Student: Which surface of the target, a DUF3783 domain-containing protein from Clostridiaceae, does this nanobody cover?

The target: MSRRSIIVFGFNDVEKSKLKAIANKYRSETIIIENNMMNLKMEEIVHGLKLNKSMIEGKKENLINEKVILFNDFKEEDLNKIIGDIRVCKDLNCILAVVTPTSINWTFEYLVYHLIEEREWFKNNNQ

The starting binder: DVQLVESGGGLVQPGGSLRLSCAASGDTSFIDTTGWYRQAPGKQRELVATIASNGITNYADSVKGRFTISRDNAKNTVYLQMNSLRPEDTAVYYCNARTGIIIERSKDYWGQGTLVTVSS

Computed backbone of the complex, before any changes:
Amino acid sequence: MSRRSIIVFGFNDVEKSKLKAIANKYRSETIIIENNMMNLKMEEIVHGLKLNKSMIEGKKENLINEKVILFNDFKEEDLNKIIGDIRVCKDLNCILAVVTPTSINWTFEYLVYHLIEEREWFKNNNQ
Amino acid sequence: DVQLVESGGGLVQPGGSLRLSCAASGDTSFIDTTGWYRQAPGKQRELVATIASNGITNYADSVKGRFTISRDNAKNTVYLQMNSLRPEDTAVYYCNARTGIIIERSKDYWGQGTLVTVSS
């Protein structure tokens, strides 16, 4: 049972506050991913969390240096609008992606590495 | 780039069966979803079925229970098994692949289409 949400990683506290304010305009939950959450499946993240302490405490560090926003359950009209609002903010430059039936079953860490690879793939094939 | 080649279309009697194939080639590493669409004369192209890279399937209401989408990863091919065919299933069937999940960079690729005619 998904609710509309954005999943954010790699932002500082000021940036997180801006993202929460933007998401609230669209009745969207903001889910903040910390380094100890990288091994959680996207399904667990978007469905209101079956998080337990042992899963979170089992992952201490992650060296990913990327800012990422994932959109879950946005209709196209609202998706385009919230992207526009985010793009106006220069300090929110990041990878923007959607959660799909494919990626919902991935861990957050796997998804981020996939996005990095996809970004490089597009550079090489769109040049 | 991704290239899609459909095959398996043809003429079939009502109540008959047909299996369509969609072979994907090229840089298929970032295909997120493959699907089948159809377009009957004078109508808009409509979704028939999709299969995500993790195997999750989705079907239009008009084909549920009659059509089955599947994938053979070894052949990089997606199939549409069409049973209990009706004259209203007559259309050109197109294979589609959507690559990427990064916003503003994802692309749709389409095959040339394969004609299915269900004779009355």

Tutor: It covers a strand and the neighbouring helices. Numbering each chain sequentially, without an antibody scheme, CDR3 residues Ile101 and Ile103 pair their backbones with target Val98 and Leu96. Phe30 in CDR1 lies against the target helix bearing Glu118 and Trp121, while CDR2 meets target Pro101 and Thr102. Every structure and outcome here is a model's prediction, not a measurement. Each mutant is built on the parent sequence, the best so far, and only improvements carry forward.

Student: Is S106D an upgrade for binding?

Tutor: No, it's a predicted downgrade. Binder Ser106 only grazes target Phe122, and with aspartate the binder cannot be placed reliably. A charge may be unwelcome there, but so faint a contact explains little.

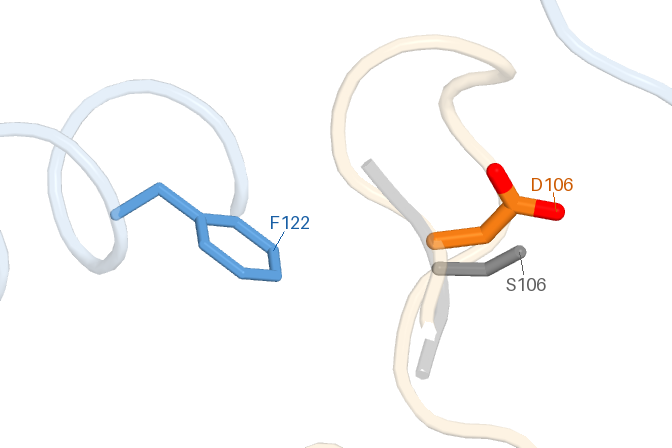
S106D near target Phe122, with the old side chain gray, the new one orange and the target blue. Each close-up shows one of several predicted models, with close polar atoms joined by dashes; some don't hold up in repeat predictions, and the text doesn't count them.

Student: If I102P/R105K were the only difference, would binding remain the same?

Tutor: No, it is predicted to decrease sharply. Binder Ile102 nestles against target Ile95 and Leu115, and its backbone hydrogen-bonds to target Glu118. Proline lacks an amide hydrogen, which may explain why no dependable complex emerges, though Lys105 could contribute.

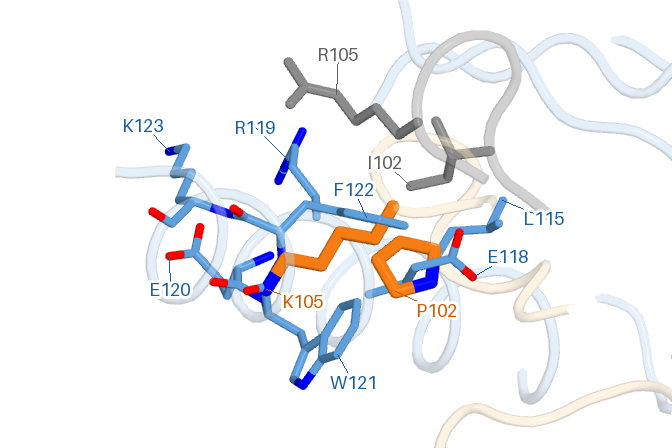
I102P/R105K laid onto the parent's pose, with target Leu115, Glu118 and Phe122.

Student: Does I102V/R105Y reduce the binder's hold?

Tutor: No, the modelled hold is about the same. The shorter Val102 keeps most of isoleucine's contacts but loses target Arg119, which binder Tyr105 picks up while still touching target Phe122. The changes may offset each other.

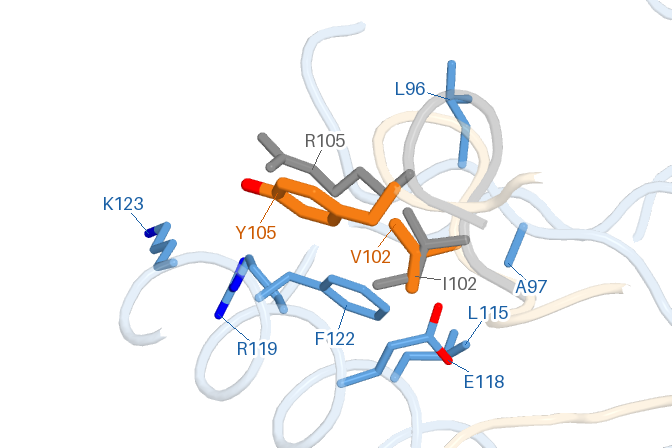
I102V/R105Y beside target Leu115, Arg119 and Phe122.

Student: Does the I101V/I102T mutant bind more tightly than the parent sequence?

Tutor: No, less tightly, by prediction. Both isoleucines rest on target Leu115, and the mutant's placement is uncertain. Shortening one and making the other polar probably weakens this hydrophobic patch.

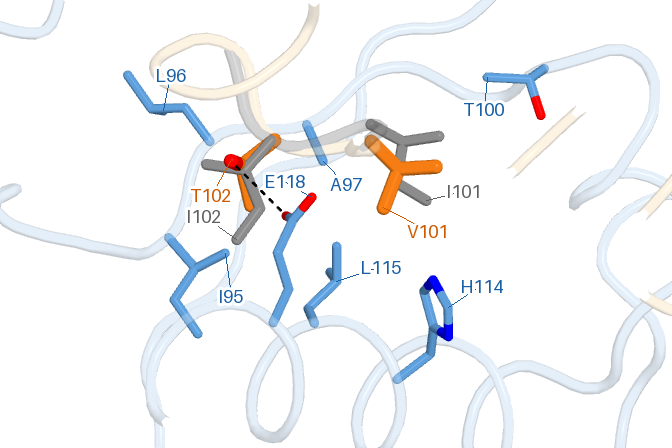
I101V/I102T beside target Ile95, His114 and Leu115.

Student: Does binding rise after S53Y/I102M?

Tutor: No, predicted binding falls steeply. Binder Ser53 hydrogen-bonds to target Thr102, and Ile102 sits between strand and helix. Bulky tyrosine or flexible methionine might fit poorly, but there is no trustworthy structure to tell.

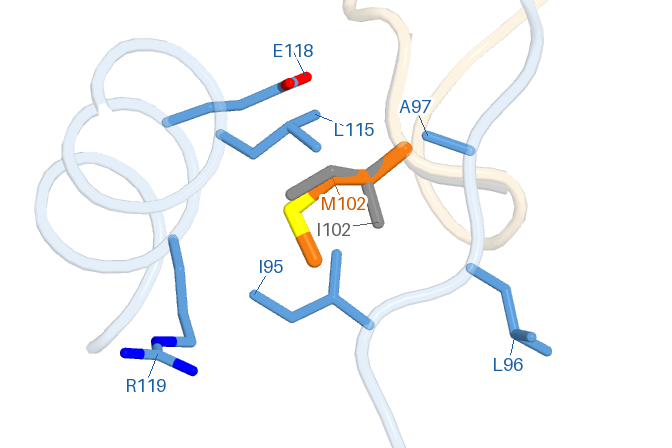
I102M among target Ile95, Leu115 and Arg119.

Student: Is I102L/R105K an upgrade?

Tutor: No, it's a computed downgrade, with no settled binding position. Leucine is about as hydrophobic as isoleucine, so branching may matter at binder position 102, although lysine may also disturb Arg105's contact with target Phe122.

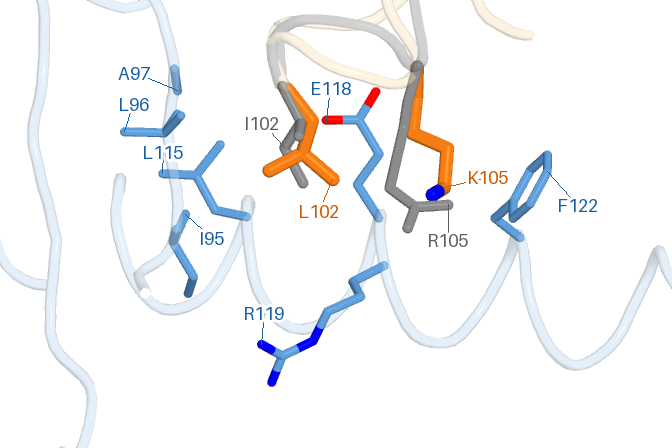
I102L/R105K beside target Ile95, Leu115 and Phe122.

Student: With N54M alone, would binding remain the same?

Tutor: No, a large decrease is expected. Binder Asn54 hydrogen-bonds to the backbone of target Pro101, while the mutant has no clear docking arrangement. The missing bond may matter less than having to accommodate a long side chain.

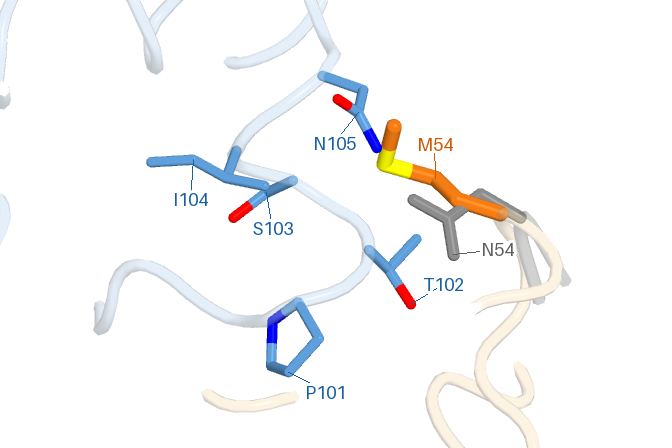
N54M laid onto the parent's pose, near target Pro101 and Thr102.

Student: Does S53H/R105N loosen the hold?

Tutor: No, the predicted hold becomes firmer, and this is now the parent sequence. Binder His53 keeps the backbone bond to target Thr102 and trades serine's side-chain bond for packing. Binder Asn105 still touches target Phe122 and adds a hydrogen bond to target Glu118, a natural partner for an amide. Either mutation could be responsible.

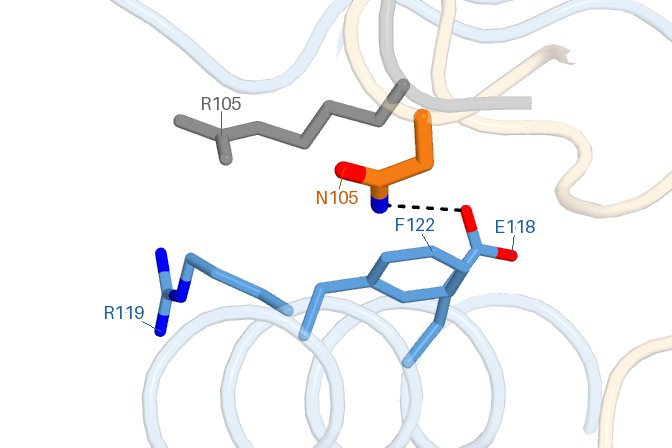
R105N beside target Glu118, Arg119 and Phe122.

Student: Does the S106I mutant bind more tightly?

Tutor: Yes, more tightly in the model, so it carries forward. Binder Ser106 has no stable contact in the parent sequence, whereas isoleucine reaches target Val98, plausibly extending the hydrophobic cover over the strand. Binder Ala52 also gains contact with target Pro101, while Asn54 stops packing against target Thr102.

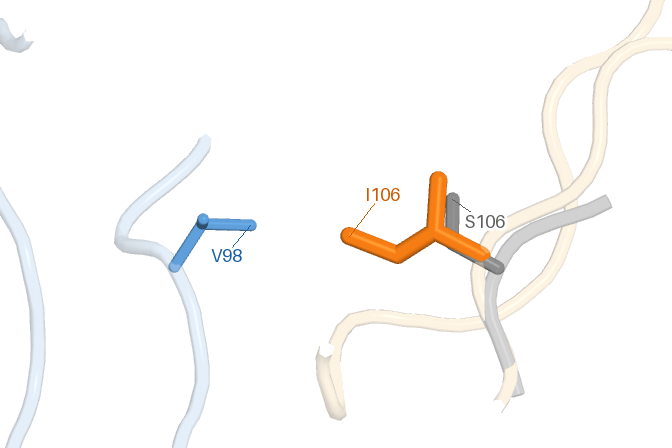
S106I beside target Val98.

Student: Determine whether binding rises after F30T/G100P/I103H/E104R.

Tutor: No, computed binding falls a long way, leaving no convincing complex. The mutations remove binder Phe30's ring from the helix, put a polar group where Ile103 meets target Ile83 and Leu96, and reverse the charge paired with target Arg87. Proline may also bend CDR3. Their shares cannot be separated.

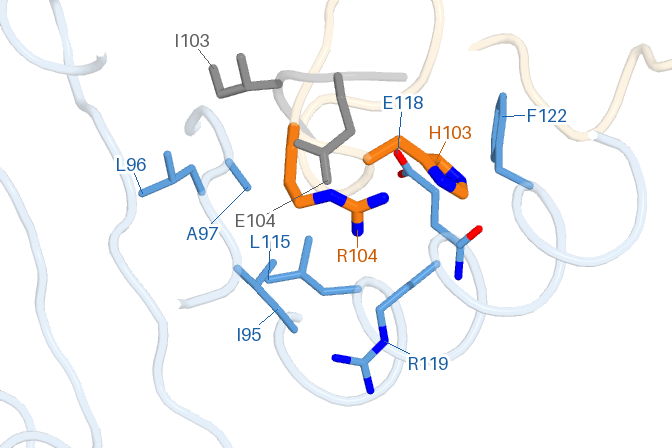
I103H/E104R laid onto the parent's pose, with target Ile95, Leu96 and Ala97.

Student: Is F30Y/T33S/N54P/D108N an upgrade?

Tutor: Yes, it's a predicted upgrade and becomes the parent sequence. Binder Tyr30 keeps a ring against target His114, Glu118, Trp121 and Phe122, though it loses Glu117. Pro54 gives up hydrogen bonds to the target backbone and just brushes the target's Asn105. Binder positions 33 and 108 make no lasting contact before or after. These contacts don't explain the gain.

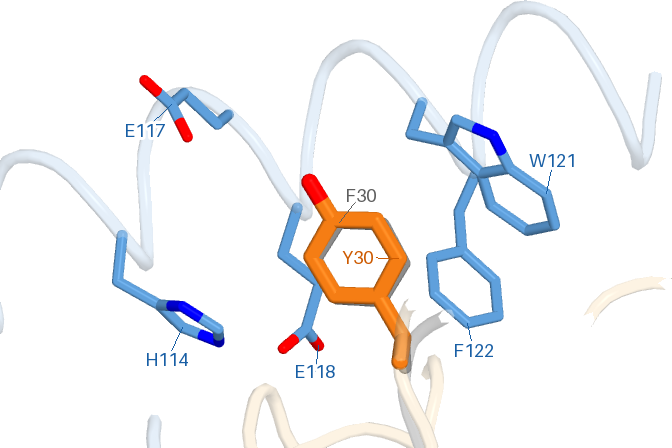
F30Y beside target His114, Trp121 and Phe122.

Student: Would binding remain the same with G100A/I106V?

Tutor: No, it is expected to decrease. Binder Ala100 packs against target Glu118 and Phe122, where glycine only skims Glu118, and Ile103 gains target Ala97. However, Val106 no longer reaches target Val98, which may outweigh those additions. Losing glycine's flexibility could also cost something.

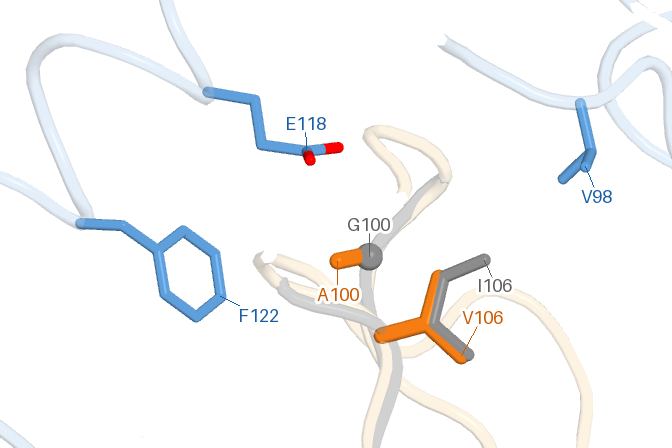
G100A/I106V with target Val98, Glu118 and Phe122.

Student: Does Y30G/I101P/N105H/I106R reduce the hold?

Tutor: Yes, the predicted hold is greatly reduced, and the new contacts are unclear. Glycine removes the binder's ring from the helix, and Pro101 probably disrupts backbone pairing with target Val98. Histidine replaces the amide bonded to target Glu118, and arginine brings charge to a hydrophobic contact.

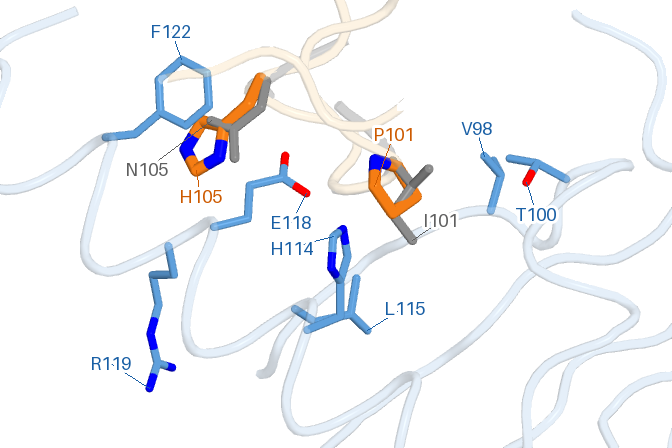
I101P/N105H with target Val98, Glu118 and Phe122.

Student: Does the Y30M/H53Y/I103W/I106Y mutant bind more tightly?

Tutor: No, far less tightly, as modelled. Binder Trp103 adds target Leu79 and Asn80, and Tyr106 stays on target Val98. But Met30 loses target His114, and Tyr53 loses the backbone bond to target Thr102. Extra bulk in CDR3 apparently doesn't compensate for looser contact elsewhere.

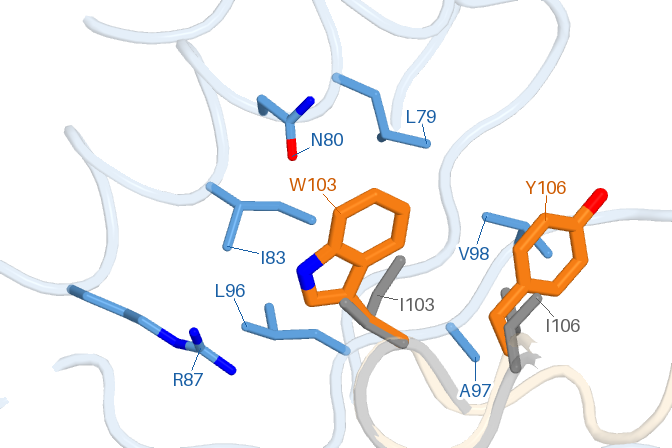
I103W/I106Y with target Leu79, Ile83, Leu96 and Val98.

Student: Does binding rise after I56L/I101V?

Tutor: No, it is predicted to fall sharply. Binder Val101 keeps its backbone bonds but loses the packing against target His114 and Leu115. Leu56 settles onto target Pro101, which isoleucine only grazes, while His53 lets go of target Thr102. Backbone pairing alone seems insufficient, though either mutation may do the damage.

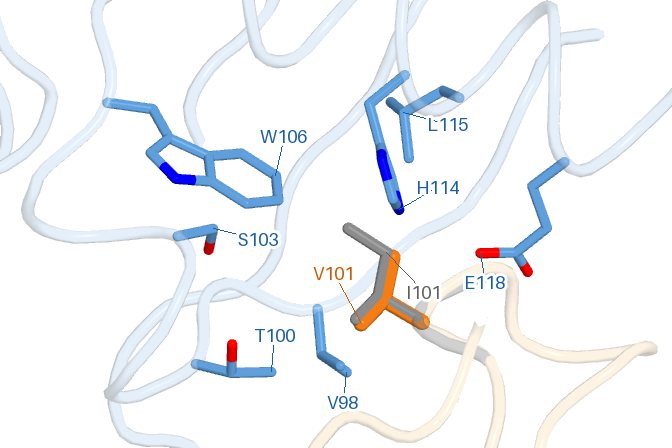
I101V among target Val98, His114 and Leu115.

Student: Is D32T an upgrade?

Tutor: No, it's a large predicted downgrade, from a single mutation. Binder Asp32 hydrogen-bonds to target Thr100 and, through its backbone, to Thr102. Threonine retains only a faint touch on Thr102. Binder Ala52 also loses its packing, although Ile56 gains target Pro101. Aspartate, a good acceptor for a hydroxyl, probably anchors this edge of the interface.

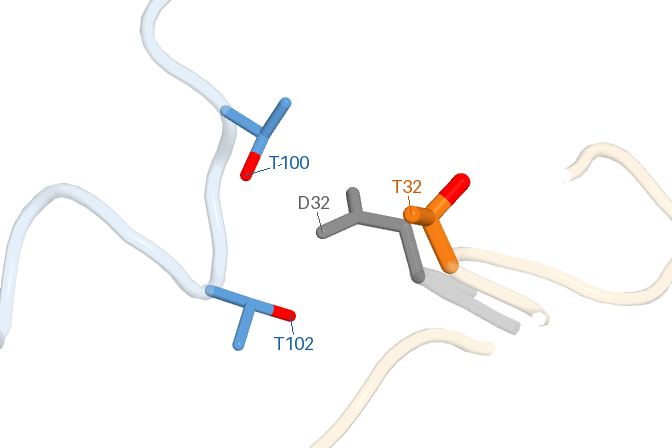
D32T beside target Thr100 and Thr102.

Student: Would binding remain the same with D32Q/P54D/R98Y/I102Y?

Tutor: No, computed binding decreases greatly, and the binder has no reliable placement. Its Pro54 and Arg98 hardly meet the target, so the likelier causes are replacing Asp32 and forcing a large ring into Ile102's space. Neither is isolated here.

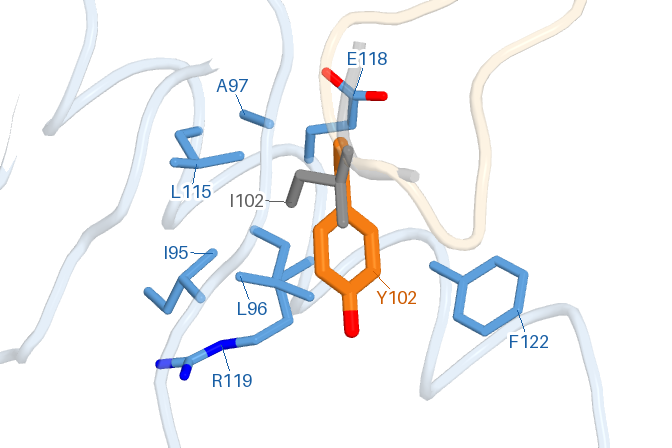
I102Y among target Ile95, Leu115 and Arg119.

Student: Does D27L/Y30K/A52N/N105M reduce the hold?

Tutor: Yes, the modelled hold is much weaker. Binder Leu27 stays on target Trp121, but that tryptophan is all Lys30 keeps of tyrosine's partners. Asn52 loses target Pro101, and Met105 lies along the helix without the hydrogen bond to target Glu118. These losses probably add up.

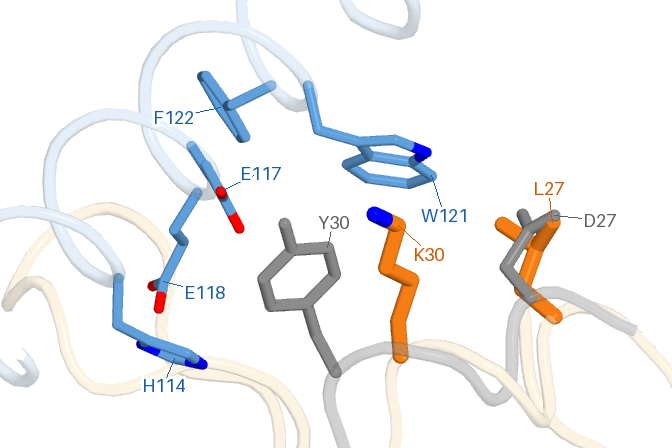
D27L/Y30K with target His114, Glu118 and Trp121.

Student: Which design comes out best overall?

Tutor: The one carrying F30Y/T33S/S53H/N54P/R105N/S106I/D108N, which is predicted to bind far better than the start, with a confidently modelled interface.

Its sequence: DVQLVESGGGLVQPGGSLRLSCAASGDTSYIDSTGWYRQAPGKQRELVATIAHPGITNYADSVKGRFTISRDNAKNTVYLQMNSLRPEDTAVYYCNARTGIIIENIKNYWGQGTLVTVSS

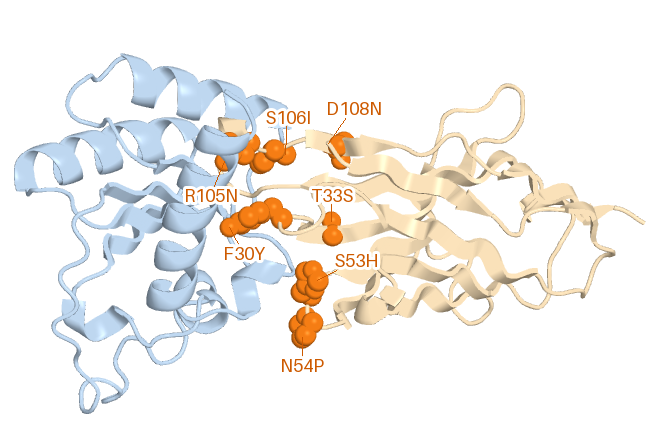
The final complex, with the target pale blue, the binder pale orange and side chains that differ from the start as orange spheres.

Student: What does this target want from a binder?

Tutor: The predictions favor a CDR3 that pairs with the target strand and presents branched hydrophobic side chains: isoleucines at 101, 102, 103 and 106, with valine tolerated at 102 alongside Tyr105. Around that core, they favor an aromatic ring at binder position 30 against the helix, Asp32 bonded to target Thr100, and small Ala52 with His53 against target Thr102. The best design also pairs binder Glu104 with target Arg87 and binder Asn105 with target Glu118.

Single mutations support Asp32 and Ile106 and argue against Asp106 and Met54. The other preferences are inferred from combined changes, which suggest avoiding proline in the paired stretch of CDR3, a shorter side chain at 101, polar or bulky replacements at 102 and 103, and loss of the ring at 30.